A tryptophan on a helix gave this binding site its most distinctive feature: a broad aromatic surface, with small hydrophobic residues nearby and a polar, partly charged loop just beyond. The target was a bacterial ketosteroid isomerase-like protein, and the binder was a nanobody of 113 residues. All structures and binding outcomes here came from a structure prediction model, and none was measured in an assay.

Target sequence: MSTADVIRRYNDVFQLHDADALDALIAEDCVIENLDGRRTEGKAACVAWWRAIAENRDARFEIEDVFVSDDRAAIRWTYVYPGGSNRGVNLMRVRDGLIVEGLGYTKSS

Starting nanobody: DVQLVESGGGLVQPGGSLRLSCAASESISSRQSYAWYRQGPGEQRELVAVITSSGSTVYADSVKGRFTISRDNAKNMVYLLMSNLRPEDTAVYYCNRFLVGPWGQGTQVTVSS

Modelled complex:
Amino acid sequence: MSTADVIRRYNDVFQLHDADALDALIAEDCVIENLDGRRTEGKAACVAWWRAIAENRDARFEIEDVFVSDDRAAIRWTYVYPGGSNRGVNLMRVRDGLIVEGLGYTKSS
Amino acid sequence: DVQLVESGGGLVQPGGSLRLSCAASESISSRQSYAWYRQGPGEQRELVAVITSSGSTVYADSVKGRFTISRDNAKNMVYLLMSNLRPEDTAVYYCNRFLVGPWGQGTQVTVSS
């Protein structure tokens, strides 16, 4: 599965609120660096964090753009929720068809 | 708009316990994850715990095994039970929908002898 295919499936999780799809996309040694700079390490922990986001059914991600190069991707997004929105970027790394790294950044207001 | 008001903070000795409460102005959504955050003196706000709409929980490493997040949808409440408190846990604690601003006033927790 190509990097682009993995990222498309990852984005679908949050656009379709299909949290159960995460388990097949995430590597055992996956790491997230959250928007506050904290690290989440390991598949179970990363799936739990991303599931918490996917289960926010009162909010949605809108994908502005995806740039893929080799084993890396940048996802530009808008997160829309009751009362507001914010914009950001996730920097992703894929290895052997699985996500190994997700780094989240938001635009400052 | 749902407003969330934090309470239950106070002064406690190291090793002590507190339960923080987060009251919603209307029903908490069964479709929404909720979270507690904290901000210590001169520090950035950090995520402490999340409880998902399905009841699953996630904790920051610094609080695992000591803090418990829970929710009571019937009472429109989210809770944070803090045990074995340390001076490092001193902070203003905030409750919010996960990944959604804006922030309330928070509740101060101070851990000192």
């Amino acid at each position: 599965m190509s990097t682009a295919d993995v990222i498309r499936r990852y984005n679908d999780v949050f656009q379709l609120h299909d949290a159960d799809a995460l388990d097949a996309l995430i590597a055992e040694d996956c790491v997230i660096e959250n928007l506050d700079g904290r690290r989440t390490e390991g598949k179970a922990a990363c799936v739990a964090w991303w599931r918490a986001i996917a289960e926010n059914r009162d909010a949605r991600f809108e994908i502005e753009d995806v740039f893929v190069s080799d084993d890396r991707a940048a996802i530009r997004w808008t997160y829309v929720y009751p009362g507001g929105s914010n914009r950001g970027v996730n920097l992703m790394r894929v290895r052997d068809g699985l996500i190994v790294e997700g780094l989240g950044y938001t635009k400052s207001s | 708009d749902v407003q969330l008001v934090e309470s239950g903070g106070g002064l406690v000795q190291p090793g002590g316990s507190l339960r923080l409460s987060c009251a919603a102005s209307e029903s908490i959504s069964s479709r929404q994850s909720y979270a507690w955050y904290r901000q210590g003196p001169g520090e950035q706000r950090e995520l402490v715990a999340v409880i998902t709409s399905s009841g699953s929980t996630v904790y920051a490493d610094s609080v695992k095994g000591r803090f418990t997040i829970s929710r009571d949808n019937a009472k429109n409440m989210v809770y944070l039970l803090m045990s074995n408190l340390r001076p490092e846990d001193t902070a203003v604690y905030y409750c919010n929908r996960f990944l959604v601003g804006p922030w309330g006033q928070g509740t101060q927790v101070t851990v000192s002898s």

Residues were numbered sequentially along each chain, without an antibody numbering scheme. The target's Trp49, Ala52 and Ile53 formed a hydrophobic patch, met by the nanobody's CDR2 and CDR3. The target's Glu55 faced CDR2, its Asn56, Arg57 and Asp58 faced CDR1, and its Tyr79 and Tyr81 lay against CDR3. Each variant carried substitutions in the nanobody and was compared with the baseline, the best design up to that point.

The first variant carried p.Arg31Tyr in CDR1, and predicted affinity fell sharply. The binder's Arg31 had formed a salt bridge with target Asp58 while lying against target Arg57 and hydrogen bonding to its backbone. With tyrosine, the model could not place the nanobody reliably. A neutral ring cannot replace an ion pair, so the lost charge was a likely cause.

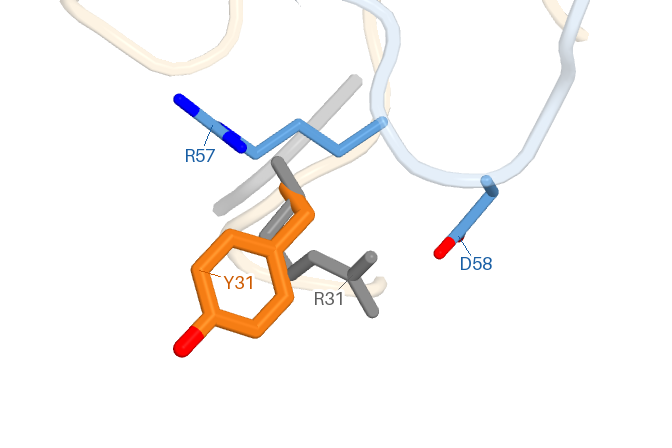
The p.Arg31Tyr substitution beside target Arg57 and Asp58, with the old side chain gray, the new one orange and target residues blue. These views use one predicted model apiece and draw its polar contacts as dashes; a bond that most other predictions lack is treated as absent in the text.

In CDR2, p.Thr52Glu with p.Ser53Asn brought a large fall in predicted affinity. Binder Thr52 had rested against target Ala52 and Glu55 and hydrogen bonded to the latter, which binder Ser53 only grazed. No dependable binding geometry emerged. Replacing a hydroxyl with a carboxylate beside Glu55 plausibly caused repulsion, although the asparagine may have contributed.

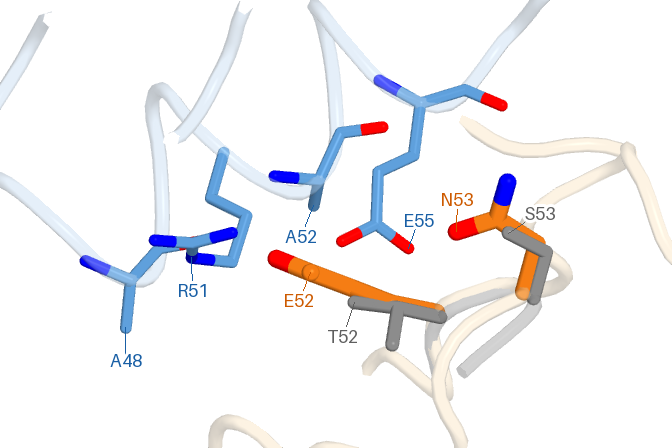
The p.Thr52Glu and p.Ser53Asn variant laid onto the baseline pose, near target Ala52 and Glu55.

Combining p.Arg31Glu with p.Gly101Ser sent predicted affinity far below the baseline. The variant's position on the target was uncertain, but charge reversal would have put an acid where the arginine had paired with target Asp58. Gly101, in the binder's CDR3, had made no consistent contact, though replacing a glycine can restrict a loop's shape.

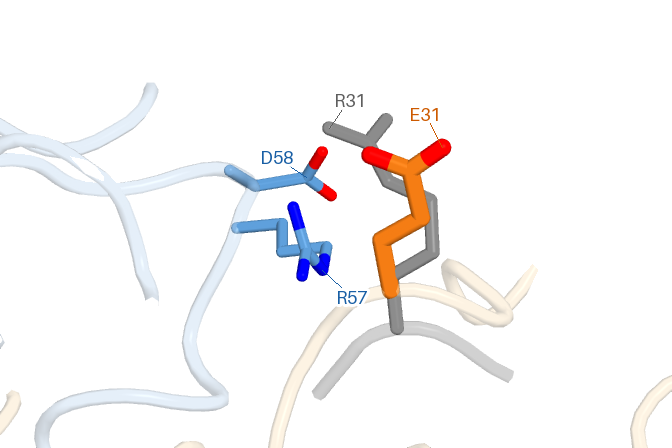
The p.Arg31Glu substitution with target Arg57 and Asp58.

With p.Ser29His and p.Ser33Asn, both in CDR1, predicted affinity fell steeply. Binder Ser29 had hydrogen bonded to target Asp58, and binder Ser33 to target Asn56 through both backbone and side chain. The complex could no longer be modelled with confidence. Both replacements can form hydrogen bonds, so their greater size or different geometry was the more likely problem.

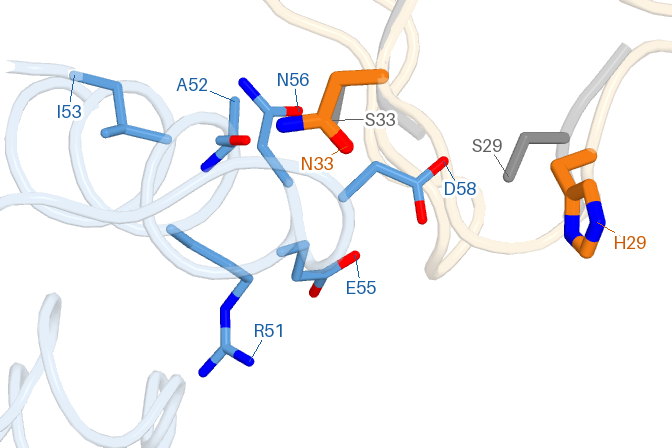
The p.Ser29His and p.Ser33Asn variant laid onto the baseline pose, near target Asn56 and Asp58.

The CDR3 substitution p.Phe98Asn lowered predicted affinity greatly. The binder's phenylalanine had covered target Trp49, Ala52 and Ile53, while its backbone hydrogen bonded to target Asn56. No convincing arrangement was found with asparagine. A small polar amide was probably a poor replacement for a ring that shielded this hydrophobic patch from water.

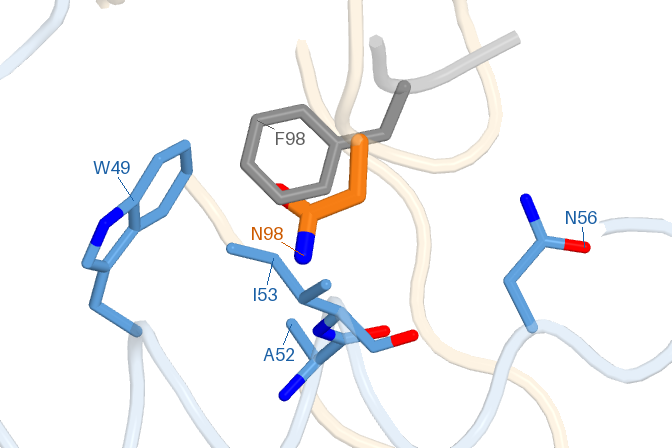
The p.Phe98Asn substitution with target Trp49, Ala52, Ile53 and Asn56.

For p.Ser33Gln alone, predicted affinity fell by a wide margin. The binder's serine had held target Asn56 at close range, and the glutamine variant had no well-defined placement. Because a backbone hydrogen bond requires the chains to approach closely, there was probably little room here for a longer side chain.

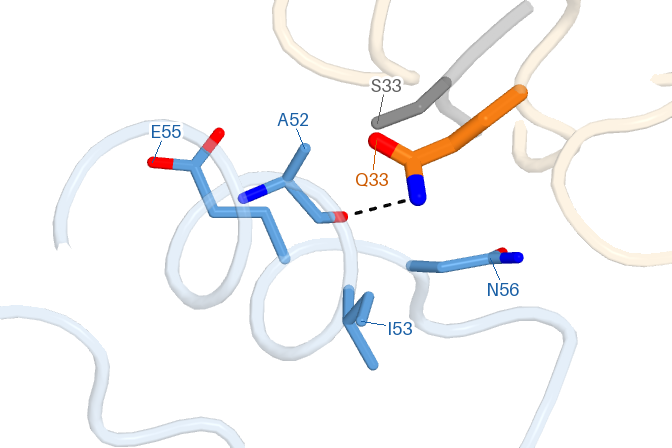
The p.Ser33Gln substitution with target Ala52, Ile53, Glu55 and Asn56.

Pairing p.Ser53Val with p.Phe98Tyr made predicted affinity fall. The model was unsure how this variant bound. Tyrosine kept the ring but added a hydroxyl that might have been hard to satisfy near target Trp49 and Ile53, while valine removed a hydroxyl near target Glu55. Either could have been responsible.

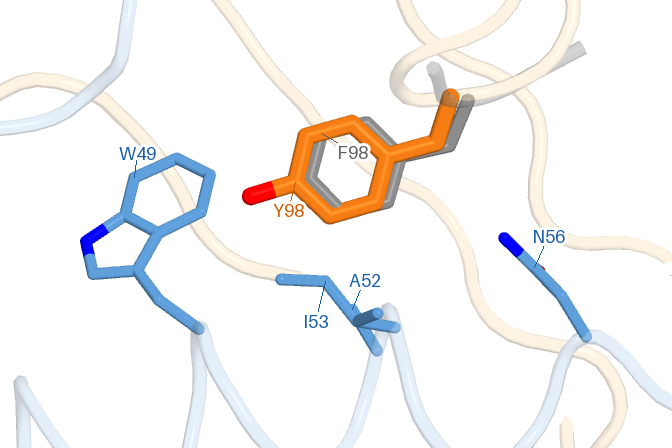
The p.Phe98Tyr substitution with target Trp49, Ala52, Ile53 and Asn56.

The variant bearing p.Ser53Phe and p.Val100Leu showed a steep fall in predicted affinity. Binder Ser53 had been at the edge of target Glu55, and binder Val100 had leaned on target Tyr81. Both positions became larger and more hydrophobic. Without a trustworthy model of the complex, the old contacts could not show which change did the harm.

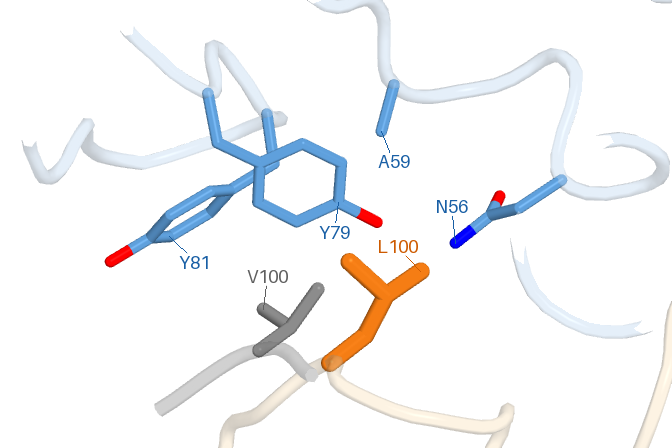
The p.Val100Leu substitution with target Asn56, Ala59, Tyr79 and Tyr81.

After p.Thr52Arg, predicted affinity fell a long way, and the nanobody had no settled position. Arginine might seem a natural partner for target Glu55, but the threonine had also sat directly against target Ala52. Since a long basic residue fared as poorly as the earlier variant with an acid here, limited space offered a better explanation than charge alone.

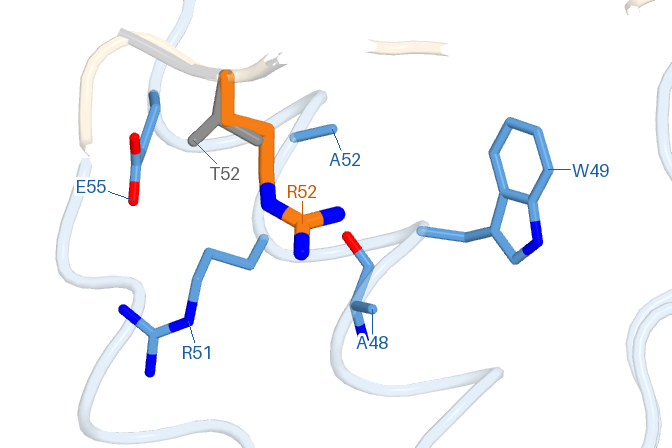
The p.Thr52Arg variant laid onto the baseline pose, near target Arg51, Ala52 and Glu55.

With p.Val100Gln in CDR3, predicted affinity rose, and this variant became the baseline. Glutamine lay against target Tyr81, as valine had. Elsewhere, the backbone of binder Ser53 gained a hydrogen bond to target Glu55, while binder Ser29 lost its bond to target Asp58 and binder Leu99 left target Tyr79. These changes suggested a small shift of the whole interface, though they did not clearly explain the gain.

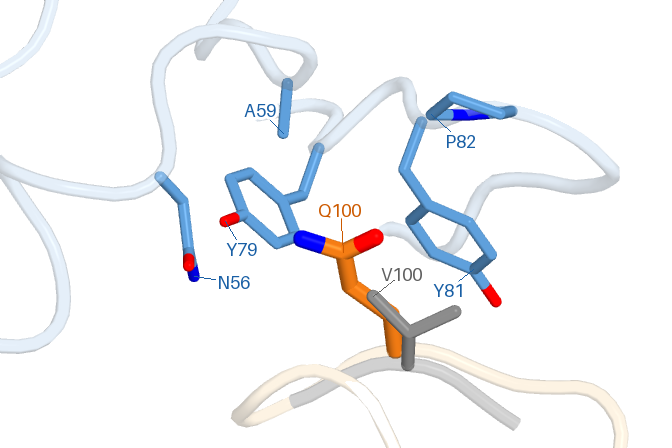
The p.Val100Gln substitution with target Tyr79, Tyr81 and Pro82.

Introducing p.Ser33Ile and p.Phe98Leu together caused predicted affinity to fall heavily. Binder Ser33 had by now nestled against target Ala52, hydrogen bonding to its backbone and still engaging target Asn56. The variant could not be positioned with any assurance. Isoleucine added bulk and removed the hydroxyl, while leucine offered less flat surface to target Trp49, so both were plausible liabilities.

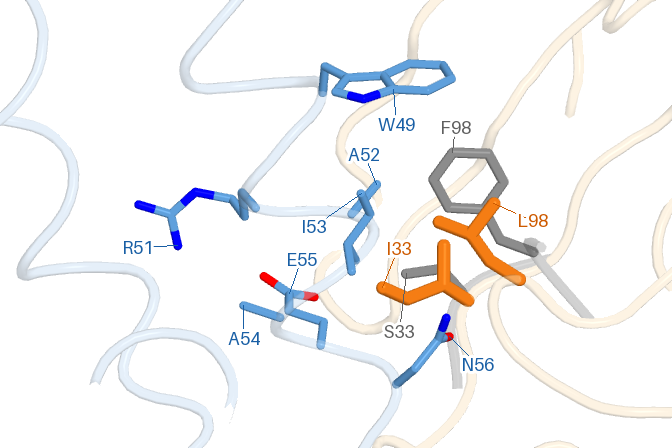
The p.Ser33Ile and p.Phe98Leu variant laid onto the baseline pose, near target Trp49, Ala52, Ile53 and Asn56.

The CDR2 pair p.Thr52Ser and p.Ser56Thr produced a rise in predicted affinity, and both were carried into the baseline. Binder Ser52 kept the contact with target Ala52 and the hydrogen bond to target Glu55. Binder Thr56 settled against target Ala48 and Arg51, where serine had merely brushed Arg51. In effect, a methyl group moved from a seemingly tight spot to one with surface to cover, though neither substitution was tested alone.

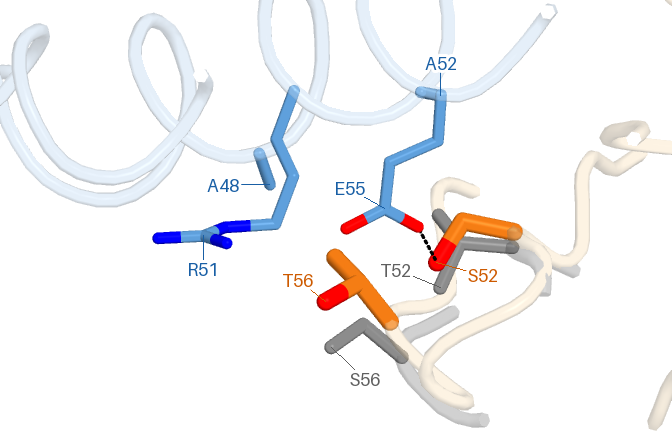
The p.Thr52Ser and p.Ser56Thr substitutions with target Ala48, Arg51, Ala52 and Glu55.

Under p.Arg31Lys and p.Gln32Val, predicted affinity held about level, so the baseline stayed. Binder Lys31 kept the backbone hydrogen bond to target Arg57 but lost the salt bridge to target Asp58. That aspartate instead paired with binder Arg97, hydrogen bonded to binder Gln100 and touched the new Val32, whose predecessor had only skimmed the loop. These new partners probably compensated, and lysine, unlike tyrosine or glutamate, preserved the local positive charge.

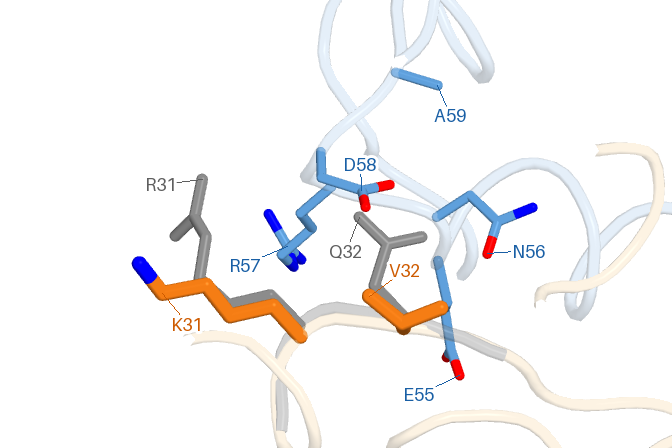
The p.Arg31Lys and p.Gln32Val substitutions with target Asn56, Arg57 and Asp58.

The substitutions p.Thr56Ser and p.Gln100Val restored starting residues, and predicted affinity fell sharply. Binder Ser56 lost the snug contact with target Ala48 and Arg51. Binder Val100 still touched target Tyr81, but the baseline's hydrogen bond from the binder's Gly101 backbone to that tyrosine disappeared. The result supported Thr56 and Gln100 as a pair without apportioning the credit.

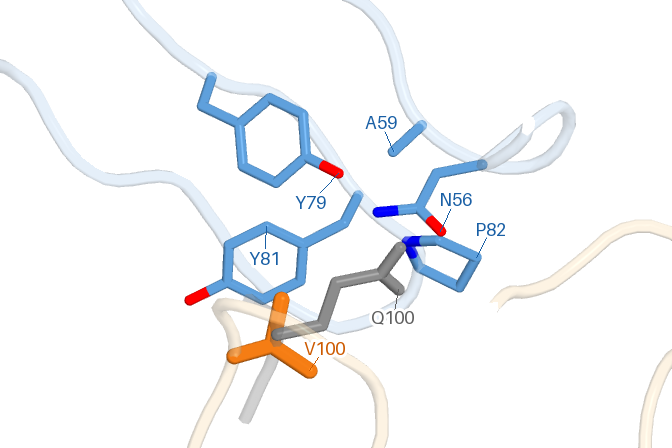
The p.Gln100Val substitution with target Tyr79, Tyr81 and Pro82.

A variant with p.Ser53Arg and p.Phe98Trp had far lower predicted affinity. Binder Arg53 gave up the serine's hydrogen bonds to target Glu55 and brought positive charge close to target Arg57. Binder Trp98 still covered the hydrophobic patch but lost the backbone bond to target Asn56, and the binder's Ser33 and Gly101 also lost contacts. New contacts from binder Gln32 to target Asn56 and binder Leu99 to target Tyr79 did not compensate. Repulsion and an oversized ring may both have disturbed the fit.

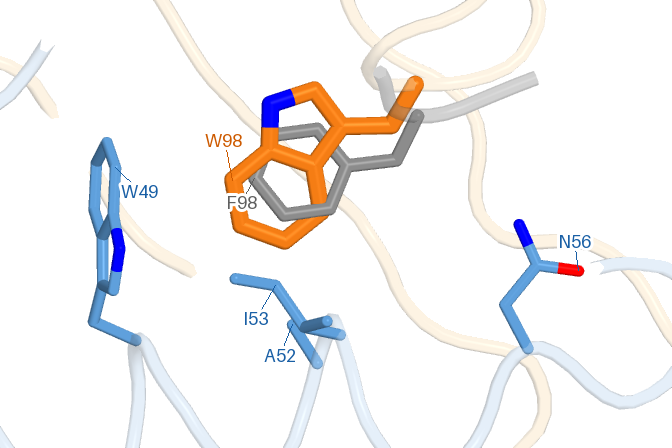
The p.Phe98Trp substitution with target Trp49, Ala52, Ile53 and Asn56.

Predicted affinity under p.Val50Leu, in CDR2, fell. In the baseline, the binder's valine had only just reached target Ala52, whereas leucine pressed against both Ala52 and Trp49. The added contact did not explain the loss. The longer side chain may have crowded its neighbours, a reminder that more contact need not mean a better fit.

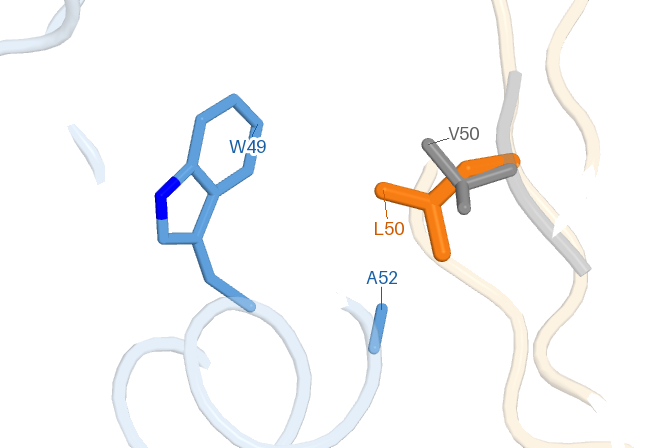
The p.Val50Leu substitution with target Trp49 and Ala52.

Together, p.Ser52Lys and p.Val58Ile led to a large fall in predicted affinity, leaving the binding geometry unresolved. Binder Ser52 had bonded to target Glu55, and binder Val58 had sat against target Ala48 and Trp49. Lysine fitted the pattern of long side chains faring poorly at binder position 52, although the larger isoleucine could have added crowding of its own.

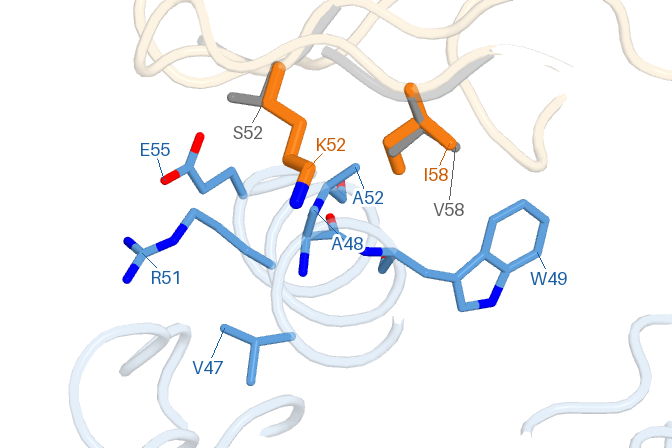
The p.Ser52Lys and p.Val58Ile variant laid onto the baseline pose, near target Ala48, Trp49, Ala52 and Glu55.

When p.Ser52Thr was combined with p.Gln100Glu, predicted affinity fell. Binder Thr52 kept the hydrogen bond to target Glu55. Binder Glu100 stayed on target Tyr81 and added contact and a hydrogen bond with target Tyr79, while binder Gln32 gained a bond to target Asn56. However, binder Arg97 lost its bond to the backbone of target Pro82, and binder Gly101 lost its bond to Tyr81. The acid may have drawn CDR3 out of place, but the threonine's share was unknown.

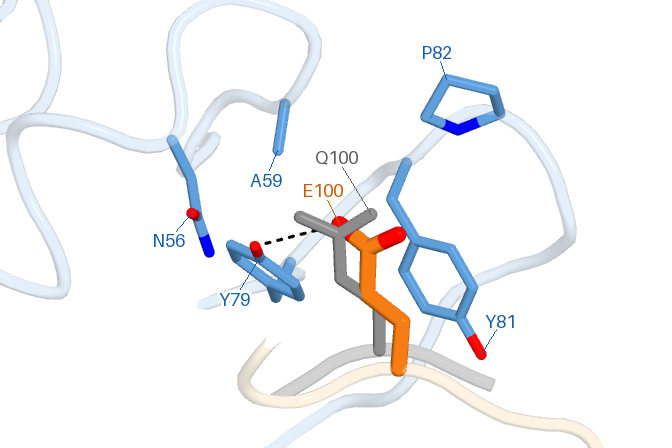
The p.Gln100Glu substitution with target Tyr79, Tyr81 and Pro82.

The best design overall carried p.Thr52Ser, p.Ser56Thr and p.Val100Gln. Its interface was modelled with confidence, and its predicted affinity was far above that of the starting nanobody.

Final nanobody: DVQLVESGGGLVQPGGSLRLSCAASESISSRQSYAWYRQGPGEQRELVAVISSSGTTVYADSVKGRFTISRDNAKNMVYLLMSNLRPEDTAVYYCNRFLQGPWGQGTQVTVSS

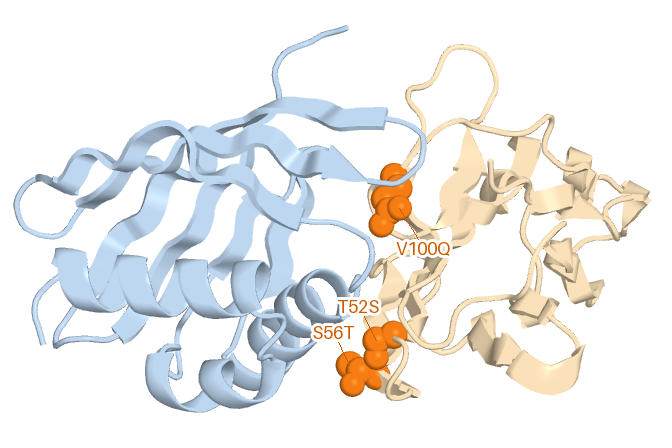
The final complex, with the target pale blue, the binder pale orange and the side chains that differ from the start shown as orange spheres.

Against the target's Trp49, Ala52 and Ile53, the predictions favored phenylalanine at binder position 98, supported by the binder's Leu47, Val58 and Leu99, with valine rather than leucine at position 50. Around target Glu55 they favored small hydroxyl side chains, with serines at binder positions 52, 53 and 54, and nearby Thr56 covering target Ala48 and Arg51. They also favored a small serine at binder position 33, close to target Ala52 and Asn56, and a positive residue at position 31, near target Asp58. At the edges, binder Glu46 paired with target Arg38, and the favored neutral Gln100 joined Arg97 and Gly101 in holding CDR3 against target Tyr81 and Pro82.

The predictions argued against long side chains at binder positions 33 and 52, removal of the positive charge at 31 and a small polar residue at 98. With less certainty, because the substitutions came in pairs, they also disfavored bulk at binder position 53, other rings or leucine at 98, and an acid at 100.